# An antibody Fv against toxin Y4kP

The binder covers two neighboring areas on toxin Y4kP from Paracoccaceae. One is formed by the target's N-terminal stretch and a loop from much later in its chain. The other is a helical face where hydrophobic side chains lie among charged ones. The binder is an antibody Fv, with the heavy chain mainly over the loops and the light chain over the helices. All structures and binding effects here are computed, not measured.

Target sequence: MTGTLPVVFSDRSRDRLRAIQGHIAFHNIRAAERVMACILAAAEMLGDHPELGMLWQNGPTRALSVPGLPYRIHYRVVRNQRIEVITVAHNRQLPPKAL

Starting design: VH: DVQLQESGPSLVKPSQTLSLTCSVTGDSISSNAWSWIRKFPGNRLEYMGYVSSSGGTSYNPSLKSRISITRDTSKNQYYLDLNSVTTEDTATYYCANYKLTYWGQGTLVTVSA VL: DIVLTQSPATLSVTPGNSVSLSCRASQSLFFNLHWYQQKSHESPRLLIKAARLLASGIPSRFSGSGSGTDFTLSINSVETEDFGMYFCQQNFIGPTTFGGGTKLEIK

Backbone model:
């Protein structure tokens, strides 16, 4: 019995999305739009599939790889009530802290 | 085919509690998050809050001291209680799913002495 | 709270003409802006999801564009069934908020 959970973006995750968008858009605005759309679509799926991402470093947070892109969505299931997107990380950068 | 229907009183006196029921068919309320929205005279919409598929709630900060959203999974219903109403709470009240793709027909509640 | 400012408040149009409705957000929403139609005595109906994606069952004369803080709903060749209220909505930052609406009416 699976339930749909609301997906909420933290301030940290929104700041990270702005940085990613700005970095890509400096060189290619259309690519930035496509990347943002892919990341946001992947995050939306977590509402329907809260355990789609693998446990990150033995939990409690999870990470979902964005298909076709070098990004991971780090998130948690808060009190079985909502998905909280904590940050979006690049696969080739240092692992995020304070998850 | 998901359908939602609001029910409850159309007239409430100031200082009382406004209580509404949303009956859901075509989906289990345990499988989704469910919302209350209201539309004031003059066509302003206000999102009031939701109850998640697991029973947790989130409320509009402007209402948090007065609002309660609950559910009864055995009846496939969820509820709105709004305490201490004033004439400014006169509105058409809608129930809807969290994604706001399925809406009830709405029920007008008038708060008047 | 995110403020969504819709303009114009009222738009009068002769059927067959095309129109554009504006929604401005107080902060960037990326693409997370949705459009709803509400006719008299009806419930709101989703038209456009995520700024640009046509909702199921919505005629192709409706389209959405924009990102960030500026968003546009366009109706090519308005039909008599299109008159009513139009609202933009966001649920990306803070509590869900709606725009003040644009009334589309017959000229």
């Amino acid at each position: 019995m699976t339930g749909t959970l609301p997906v909420v973006f933290s301030d940290r995750s929104r700041d990270r999305l702005r940085a990613i968008q700005g970095h890509i858009a400096f060189h290619n605005i259309r690519a930035a739009e496509r990347v943002m759309a892919c990341i946001l679509a992947a995050a939306e799926m977590l509402g329907d599939h809260p355990e789609l991402g693998m446990l990150w470093q033995n939990g409690p947070t999870r990470a979902l790889s964005v298909p076709g892109l070098p990004y991971r969505i780090h998130y948690r299931v808060v009190r079985n009530q909502r998905i909280e997107v904590i940050t979006v990380a690049h696969n080739r950068q240092l692992p995020p802290k304070a998850l | 085919d998901v359908q939602l229907q609001e029910s409850g009183p159309s007239l409430v006196k100031p200082s009382q509690t406004l209580s509404l029921t949303c009956s859901v068919t075509g989906d289990s309320i345990s499988s989704n998050a469910w919302s209350w929205i209201r539309k004031f005279p003059g066509n302003r919409l206000e999102y009031m809050g939701y109850v998640s598929s697991s029973g947790g709630t989130s409320y509009n900060p402007s209402l948090k001291s007065r609002i309660s959203i609950t559910r009864d999974t055995s009846k496939n219903q969820y509820y709105l209680d709004l305490n201490s109403v004033t004439t400014e709470d006169t509105a058409t009240y809608y129930c809807a799913n969290y994604k706001l793709t399925y809406w009830g027909q709405g029920t007008l509640v008038t708060v008047s002495a | 709270d995110i403020v969504l400012t819709q303009s114009p408040a009222t738009l009068s149009v002769t059927p067959g003409n095309s129109v554009s409705l504006s929604c401005r957000a107080s902060q960037s929403l990326f693409f997370n802006l949705h459009w709803y139609q509400q006719k008299s005595h009806e419930s709101p109906r989703l038209l456009i999801k995520a700024a640009r994606l046509l909702a199921s069952g919505i005629p192709s004369r409706f389209s959405g564009s924009g990102s960030g803080t500026d968003f546009t709903l366009s109706i090519n060749s308005v039909e008599t069934e299109d008159f009513g209220m139009y609202f933009c909505q966001q649920n990306f930052i803070g509590p869900t908020t709606f725009g003040g609406g644009t009334k589309l009416e017959i000229k």

Binder residues carry the prefix H: or L: for the heavy or light chain, and target residues have no prefix. Numbering runs sequentially along each chain and follows no antibody scheme. Each round makes a mutation in the baseline, meaning the best design so far, and compares the two.

## The N80 loop and the F9 patch

Round 1 makes H:S54G in CDR-H2. The serine rests against the target's loop residue N80 and hydrogen bonds to its backbone. Does the mutation improve binding to the target?

Prediction: Yes, and H:S54G joins the baseline. The glycine forms a backbone-to-backbone hydrogen bond with N80, and nearby H:S52 gains a bond to the N80 backbone too. With no side chain, glycine can adopt angles that are awkward for other residues, which may let the two loops fit more closely.

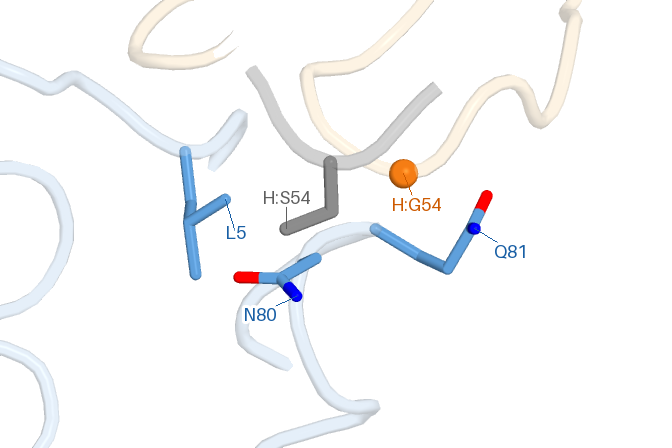
H:S54G beside L5, N80 and Q81, with the old side chain in gray, the new one in orange and target residues in blue. The close-ups each come from a single predicted structure, whose polar contacts are dashed; the discussion ignores those that don't recur across predictions.

Round 2 makes L:F92I in CDR-L3, where the phenylalanine lies against F9 on a target strand and R14 on a helix. Is this variant worse at binding than the baseline?

Prediction: Yes, far worse, so L:F92 stays. Isoleucine still touches F9 but no longer contacts R14. Hydrophobicity alone seems insufficient here. A broad aromatic ring can meet both another ring and an arginine side chain, a span that the shorter, branched isoleucine probably cannot cover.

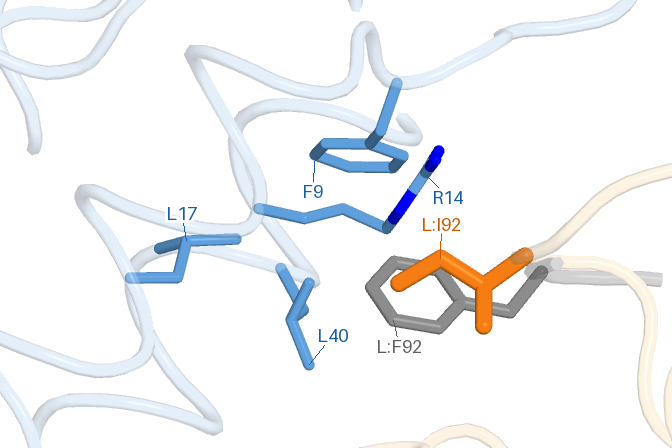
L:F92I with target residues F9, R14, L17 and L40.

Round 3 makes H:S52T in CDR-H2. The serine hydrogen bonds to the N80 backbone and to Q81, and also sits against Q81. Is binding lost with this mutation?

Prediction: No, binding improves, and H:S52T is carried forward. Threonine keeps the hydroxyl and all of those interactions, while adding contact with P6. Its extra methyl group may fill a little space beside the proline without disturbing the polar contacts.

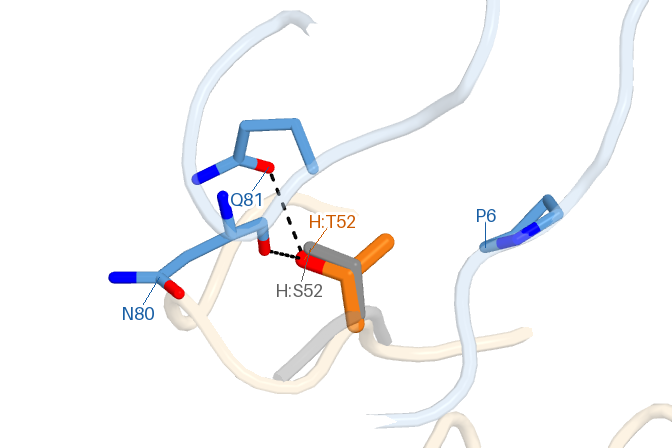
H:S52T with target residues P6, N80 and Q81.

Round 4 makes H:S53P, between the two mutated CDR-H2 positions. In the baseline, this serine hydrogen bonds to the N80 backbone. Does proline improve binding?

Prediction: Yes, and H:S53P enters the baseline. The hydrogen bond gives way to packing against L5 and N80, while H:T52 loses its contact with P6. Proline offers a compact nonpolar surface and restricts the backbone, so it may both suit L5 and steady the turn.

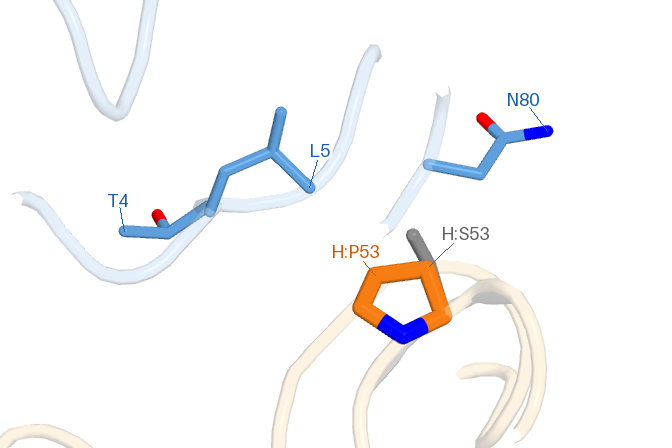
H:S53P with target residues T4, L5 and N80.

## The helical face

Round 5 makes H:K99R in CDR-H3. The lysine touches T4 and forms a salt bridge with D48 on a helix. Is the arginine variant worse at binding than the baseline?

Prediction: No, it is about equivalent, and H:K99 is kept. Arginine preserves both interactions and also engages E44 through packing, a salt bridge and a hydrogen bond to its backbone. These additions bring no clear predicted gain, perhaps because charged groups give up favorable contact with water when they pair.

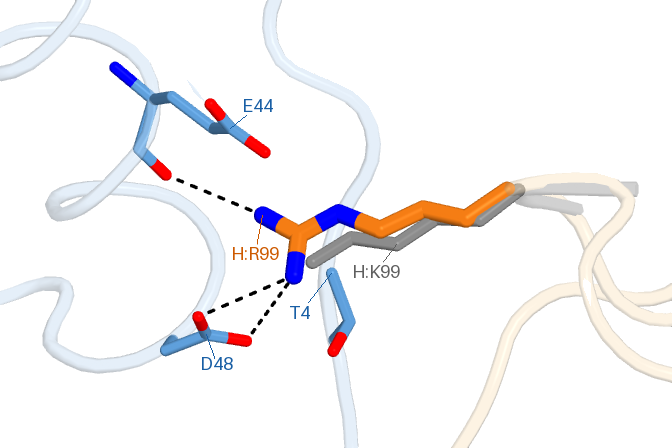
H:K99R with target residues T4, E44 and D48.

Round 6 makes L:I93V in CDR-L3, where the isoleucine leans on R14. Is binding lost with the shorter side chain?

Prediction: No, it is preserved, and the baseline is unchanged. Valine meets R14 as well. The two residues branch in the same way near the backbone, and the extra carbon of isoleucine apparently contributes little.

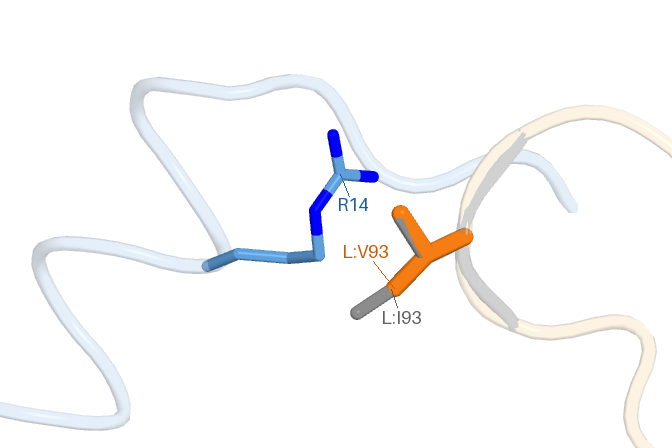
L:I93V with target residue R14.

Round 7 makes L:F30A in CDR-L1. The phenylalanine nestles among the helical residues L17, R18, Q21, M36 and L40. Does alanine improve binding?

Prediction: No, it makes binding worse, and the mutation is dropped. Alanine has no lasting contact with the target. Elsewhere, H:K99 gains a salt bridge with E44, the L:S28 backbone bonds to R18, and L:R52 settles against E33. These evidently fail to make up for emptying a site lined with leucine and methionine.

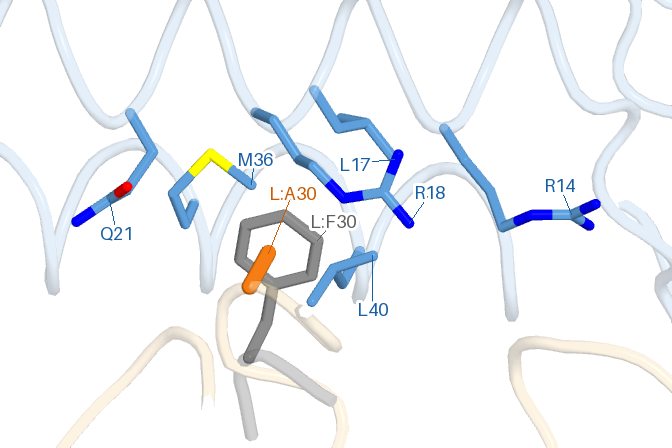
L:F30A with target residues R14, L17, R18, Q21, M36 and L40.

Round 8 makes L:F30Y, adding a hydroxyl to that same ring among L17, R18, Q21, M36 and L40. Is this variant worse at binding than the baseline?

Prediction: Yes, it is worse, so L:F30 remains. Tyrosine keeps Q21, M36 and L40 but loses L17 and R18, and the backbone bond between H:S31 and T4 also disappears. The hydroxyl gains no hydrogen bond with the target and may push the ring out of position. Together with the alanine result, this suggests a site suited to a large, wholly nonpolar side chain.

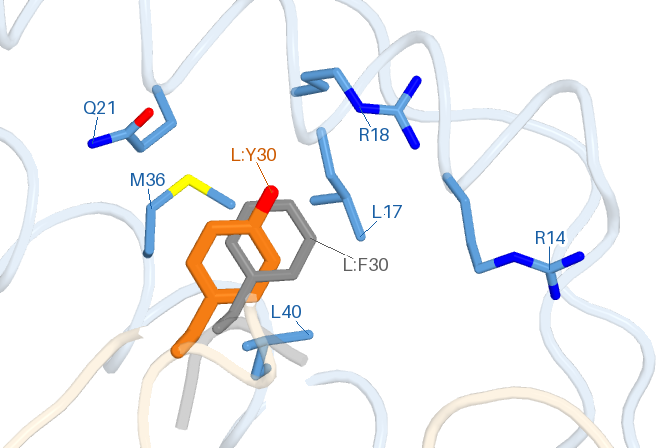
L:F30Y with target residues R14, L17, R18, Q21, M36 and L40.

## Around P6, N80 and F9

Round 9 makes H:Y98R in CDR-H3, where the tyrosine lies against P6 in the target's N-terminal stretch. Is binding lost with arginine?

Prediction: Yes, binding declines sharply, and H:Y98 is retained. Arginine still touches P6, so the contacts alone do not explain the drop. Aromatic rings stack well on proline, and a flexible, charged chain with no acidic partner on the target may be a poor substitute.

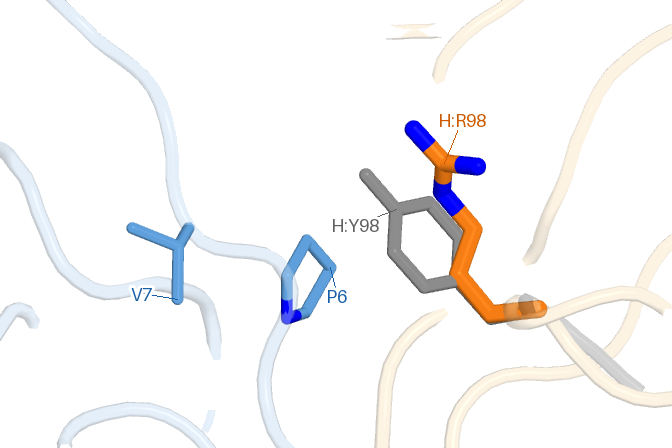
H:Y98R with target residues P6 and V7.

Round 10 makes H:G54S, restoring the original serine now that H:T52 and H:P53 are present. The glycine bonds to N80, backbone to backbone. Does the reversal improve binding?

Prediction: No, it makes binding worse, and H:G54 stays. Serine keeps the backbone bond and adds packing and another hydrogen bond to N80, but H:T52 and the H:G56 backbone both lose their bonds to Q81. In agreement with round 1, a side chain here seems to compromise the fit of the surrounding loop.

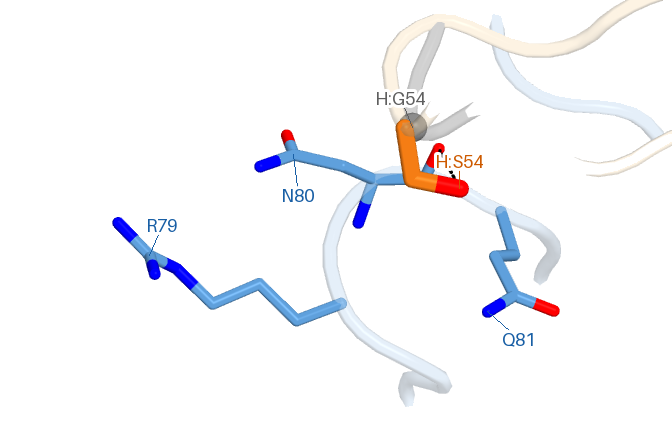
H:G54S with target residues R79, N80 and Q81.

Round 11 makes another reversal, H:T52S. The threonine bonds to the N80 backbone and to Q81, against which it also rests. Is the serine variant worse at binding than the baseline?

Prediction: No, it is about the same, and the baseline keeps H:T52. Serine holds the N80 bond and the Q81 packing, though not the Q81 hydrogen bond. The predicted advantage of threonine in round 3 may depend on its neighbors, since the P6 contact it brought is already gone once H:P53 is in place.

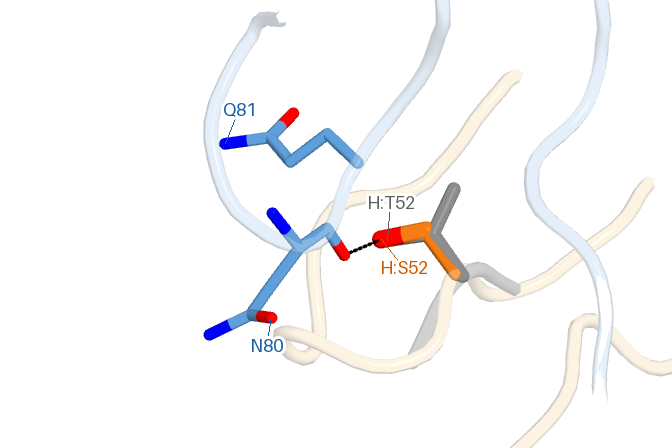
H:T52S with target residues N80 and Q81.

Round 12 makes L:F92Q, putting a polar amide in place of the ring that contacts F9 and R14. Is binding lost?

Prediction: Yes, binding falls steeply, and the mutation is discarded. Glutamine leaves both partners and touches L40 instead, while H:T52 regains contact with P6. Both a hydrophobic and a polar replacement are thus predicted to be costly, which points to the ring's size and flat shape as the useful features.

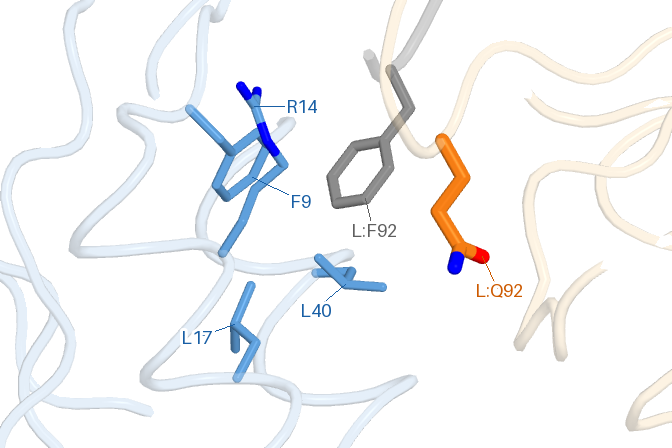
L:F92Q with target residues F9, R14, L17 and L40.

## The heavy chain loops and the target's N-terminus

Round 13 makes H:P53F in CDR-H2, where the proline fits against L5 and N80. Does the larger side chain improve binding?

Prediction: No, it makes binding worse, so H:P53 is kept. Phenylalanine contacts L5, N80 and also G3, and H:T52 touches P6, but H:N32 loses its hydrogen bond to the T4 backbone. The bulky ring may displace the N-terminal stretch, and the loop also gives up proline's rigidity. A wider contact surface need not mean a better fit.

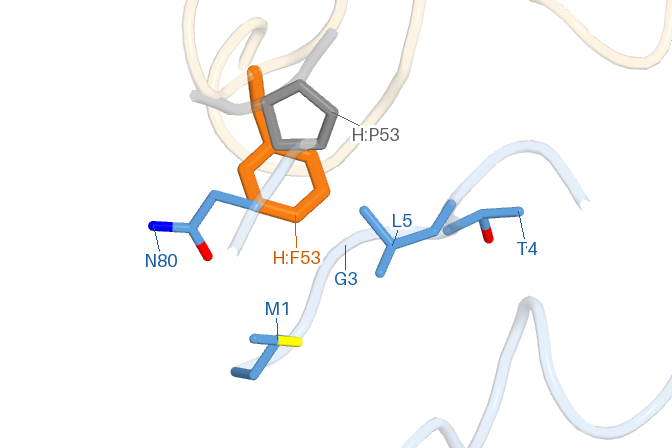
H:P53F with target residues M1, G3, T4, L5 and N80.

Round 14 makes H:G56Q, also in CDR-H2. The glycine hydrogen bonds to Q81 through its backbone. Is this variant worse at binding than the baseline?

Prediction: No, it is roughly equivalent, and the baseline stands. Glutamine preserves the backbone bond, lies against Q81 and adds a hydrogen bond to R82. Unlike H:G54, this glycine appears to have room for a side chain, though the new contacts may be too exposed to water to count for much.

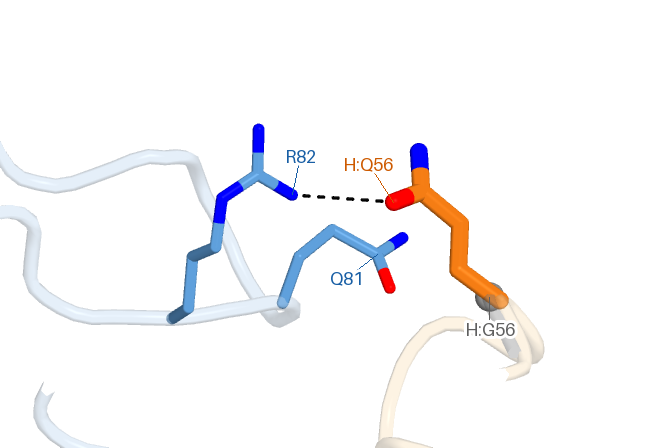
H:G56Q with target residues Q81 and R82.

Round 15 makes H:Y98H, replacing the CDR-H3 tyrosine that rests on P6. Is binding lost with histidine?

Prediction: No, it is preserved, although with no clear gain the baseline retains H:Y98. Histidine contacts P6, and the bond from H:N32 to the T4 backbone is lost. Set beside the arginine result, this suggests that an aromatic ring against the proline matters more than tyrosine's exact size or its hydroxyl.

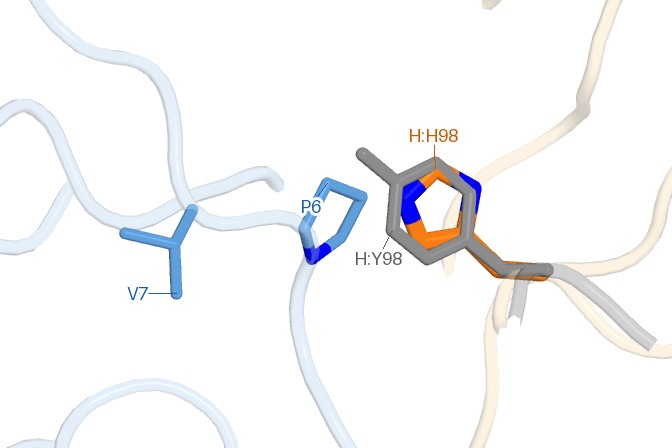
H:Y98H with target residues P6 and V7.

Round 16 makes H:S31D in CDR-H1. The backbone of this serine hydrogen bonds to the backbones of G3 and T4. Does aspartate improve binding?

Prediction: No, it is roughly neutral, and H:S31 stays. Aspartate makes the same backbone bonds. Because these do not involve the side chain, the change probably has little bearing on the interface.

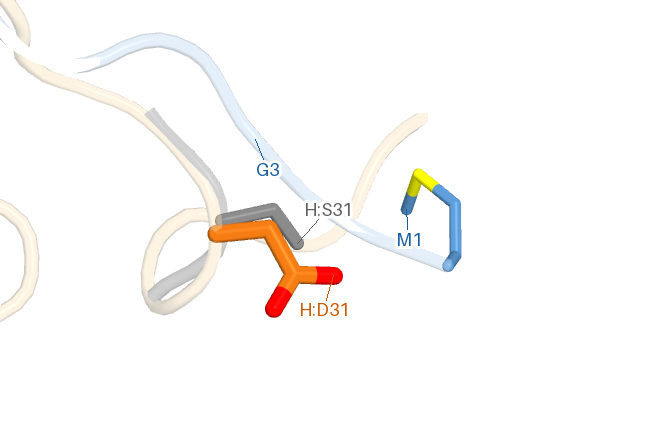
H:S31D with target residues M1 and G3.

## What the target wants from a binder

The best design carries H:S52T/S53P/S54G, all in CDR-H2. It is predicted to bind far better than the starting design, and its interface is modelled with confidence.

Final design: VH: DVQLQESGPSLVKPSQTLSLTCSVTGDSISSNAWSWIRKFPGNRLEYMGYVTPGGGTSYNPSLKSRISITRDTSKNQYYLDLNSVTTEDTATYYCANYKLTYWGQGTLVTVSA VL: DIVLTQSPATLSVTPGNSVSLSCRASQSLFFNLHWYQQKSHESPRLLIKAARLLASGIPSRFSGSGSGTDFTLSINSVETEDFGMYFCQQNFIGPTTFGGGTKLEIK

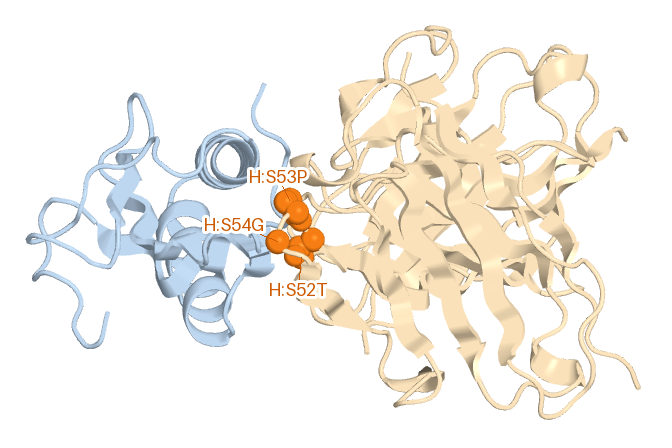
The whole final complex, with the target in pale blue, the binder in pale orange and side chains that differ from the start as orange spheres.

The predictions favor aromatic rings at three sites. L:F92 spans F9 and R14, L:F30 fills the space among L17, R18, Q21, M36 and L40, and H:Y98 covers P6, where histidine also serves. At the N80 loop they favor a compact turn that allows backbone hydrogen bonding, with a small hydroxyl side chain as in H:T52, followed by H:P53 and H:G54.

Other positions look more permissive. Lysine and arginine score alike in predicted binding opposite D48, as do isoleucine and valine beside R14, while H:S31 accepts aspartate and H:G56 accepts glutamine. The model also places H:Y50 on P6, L:F31 on E33, M36 and A37, and L:K49 in a salt bridge with E44, but their importance is untested.

The predictions argue against replacing L:F92 with isoleucine or glutamine, shrinking L:F30 or giving it a hydroxyl, and putting arginine in place of H:Y98. They also disfavor crowding the CDR-H2 turn at H:P53 or H:G54, even when the larger side chain makes new contacts of its own.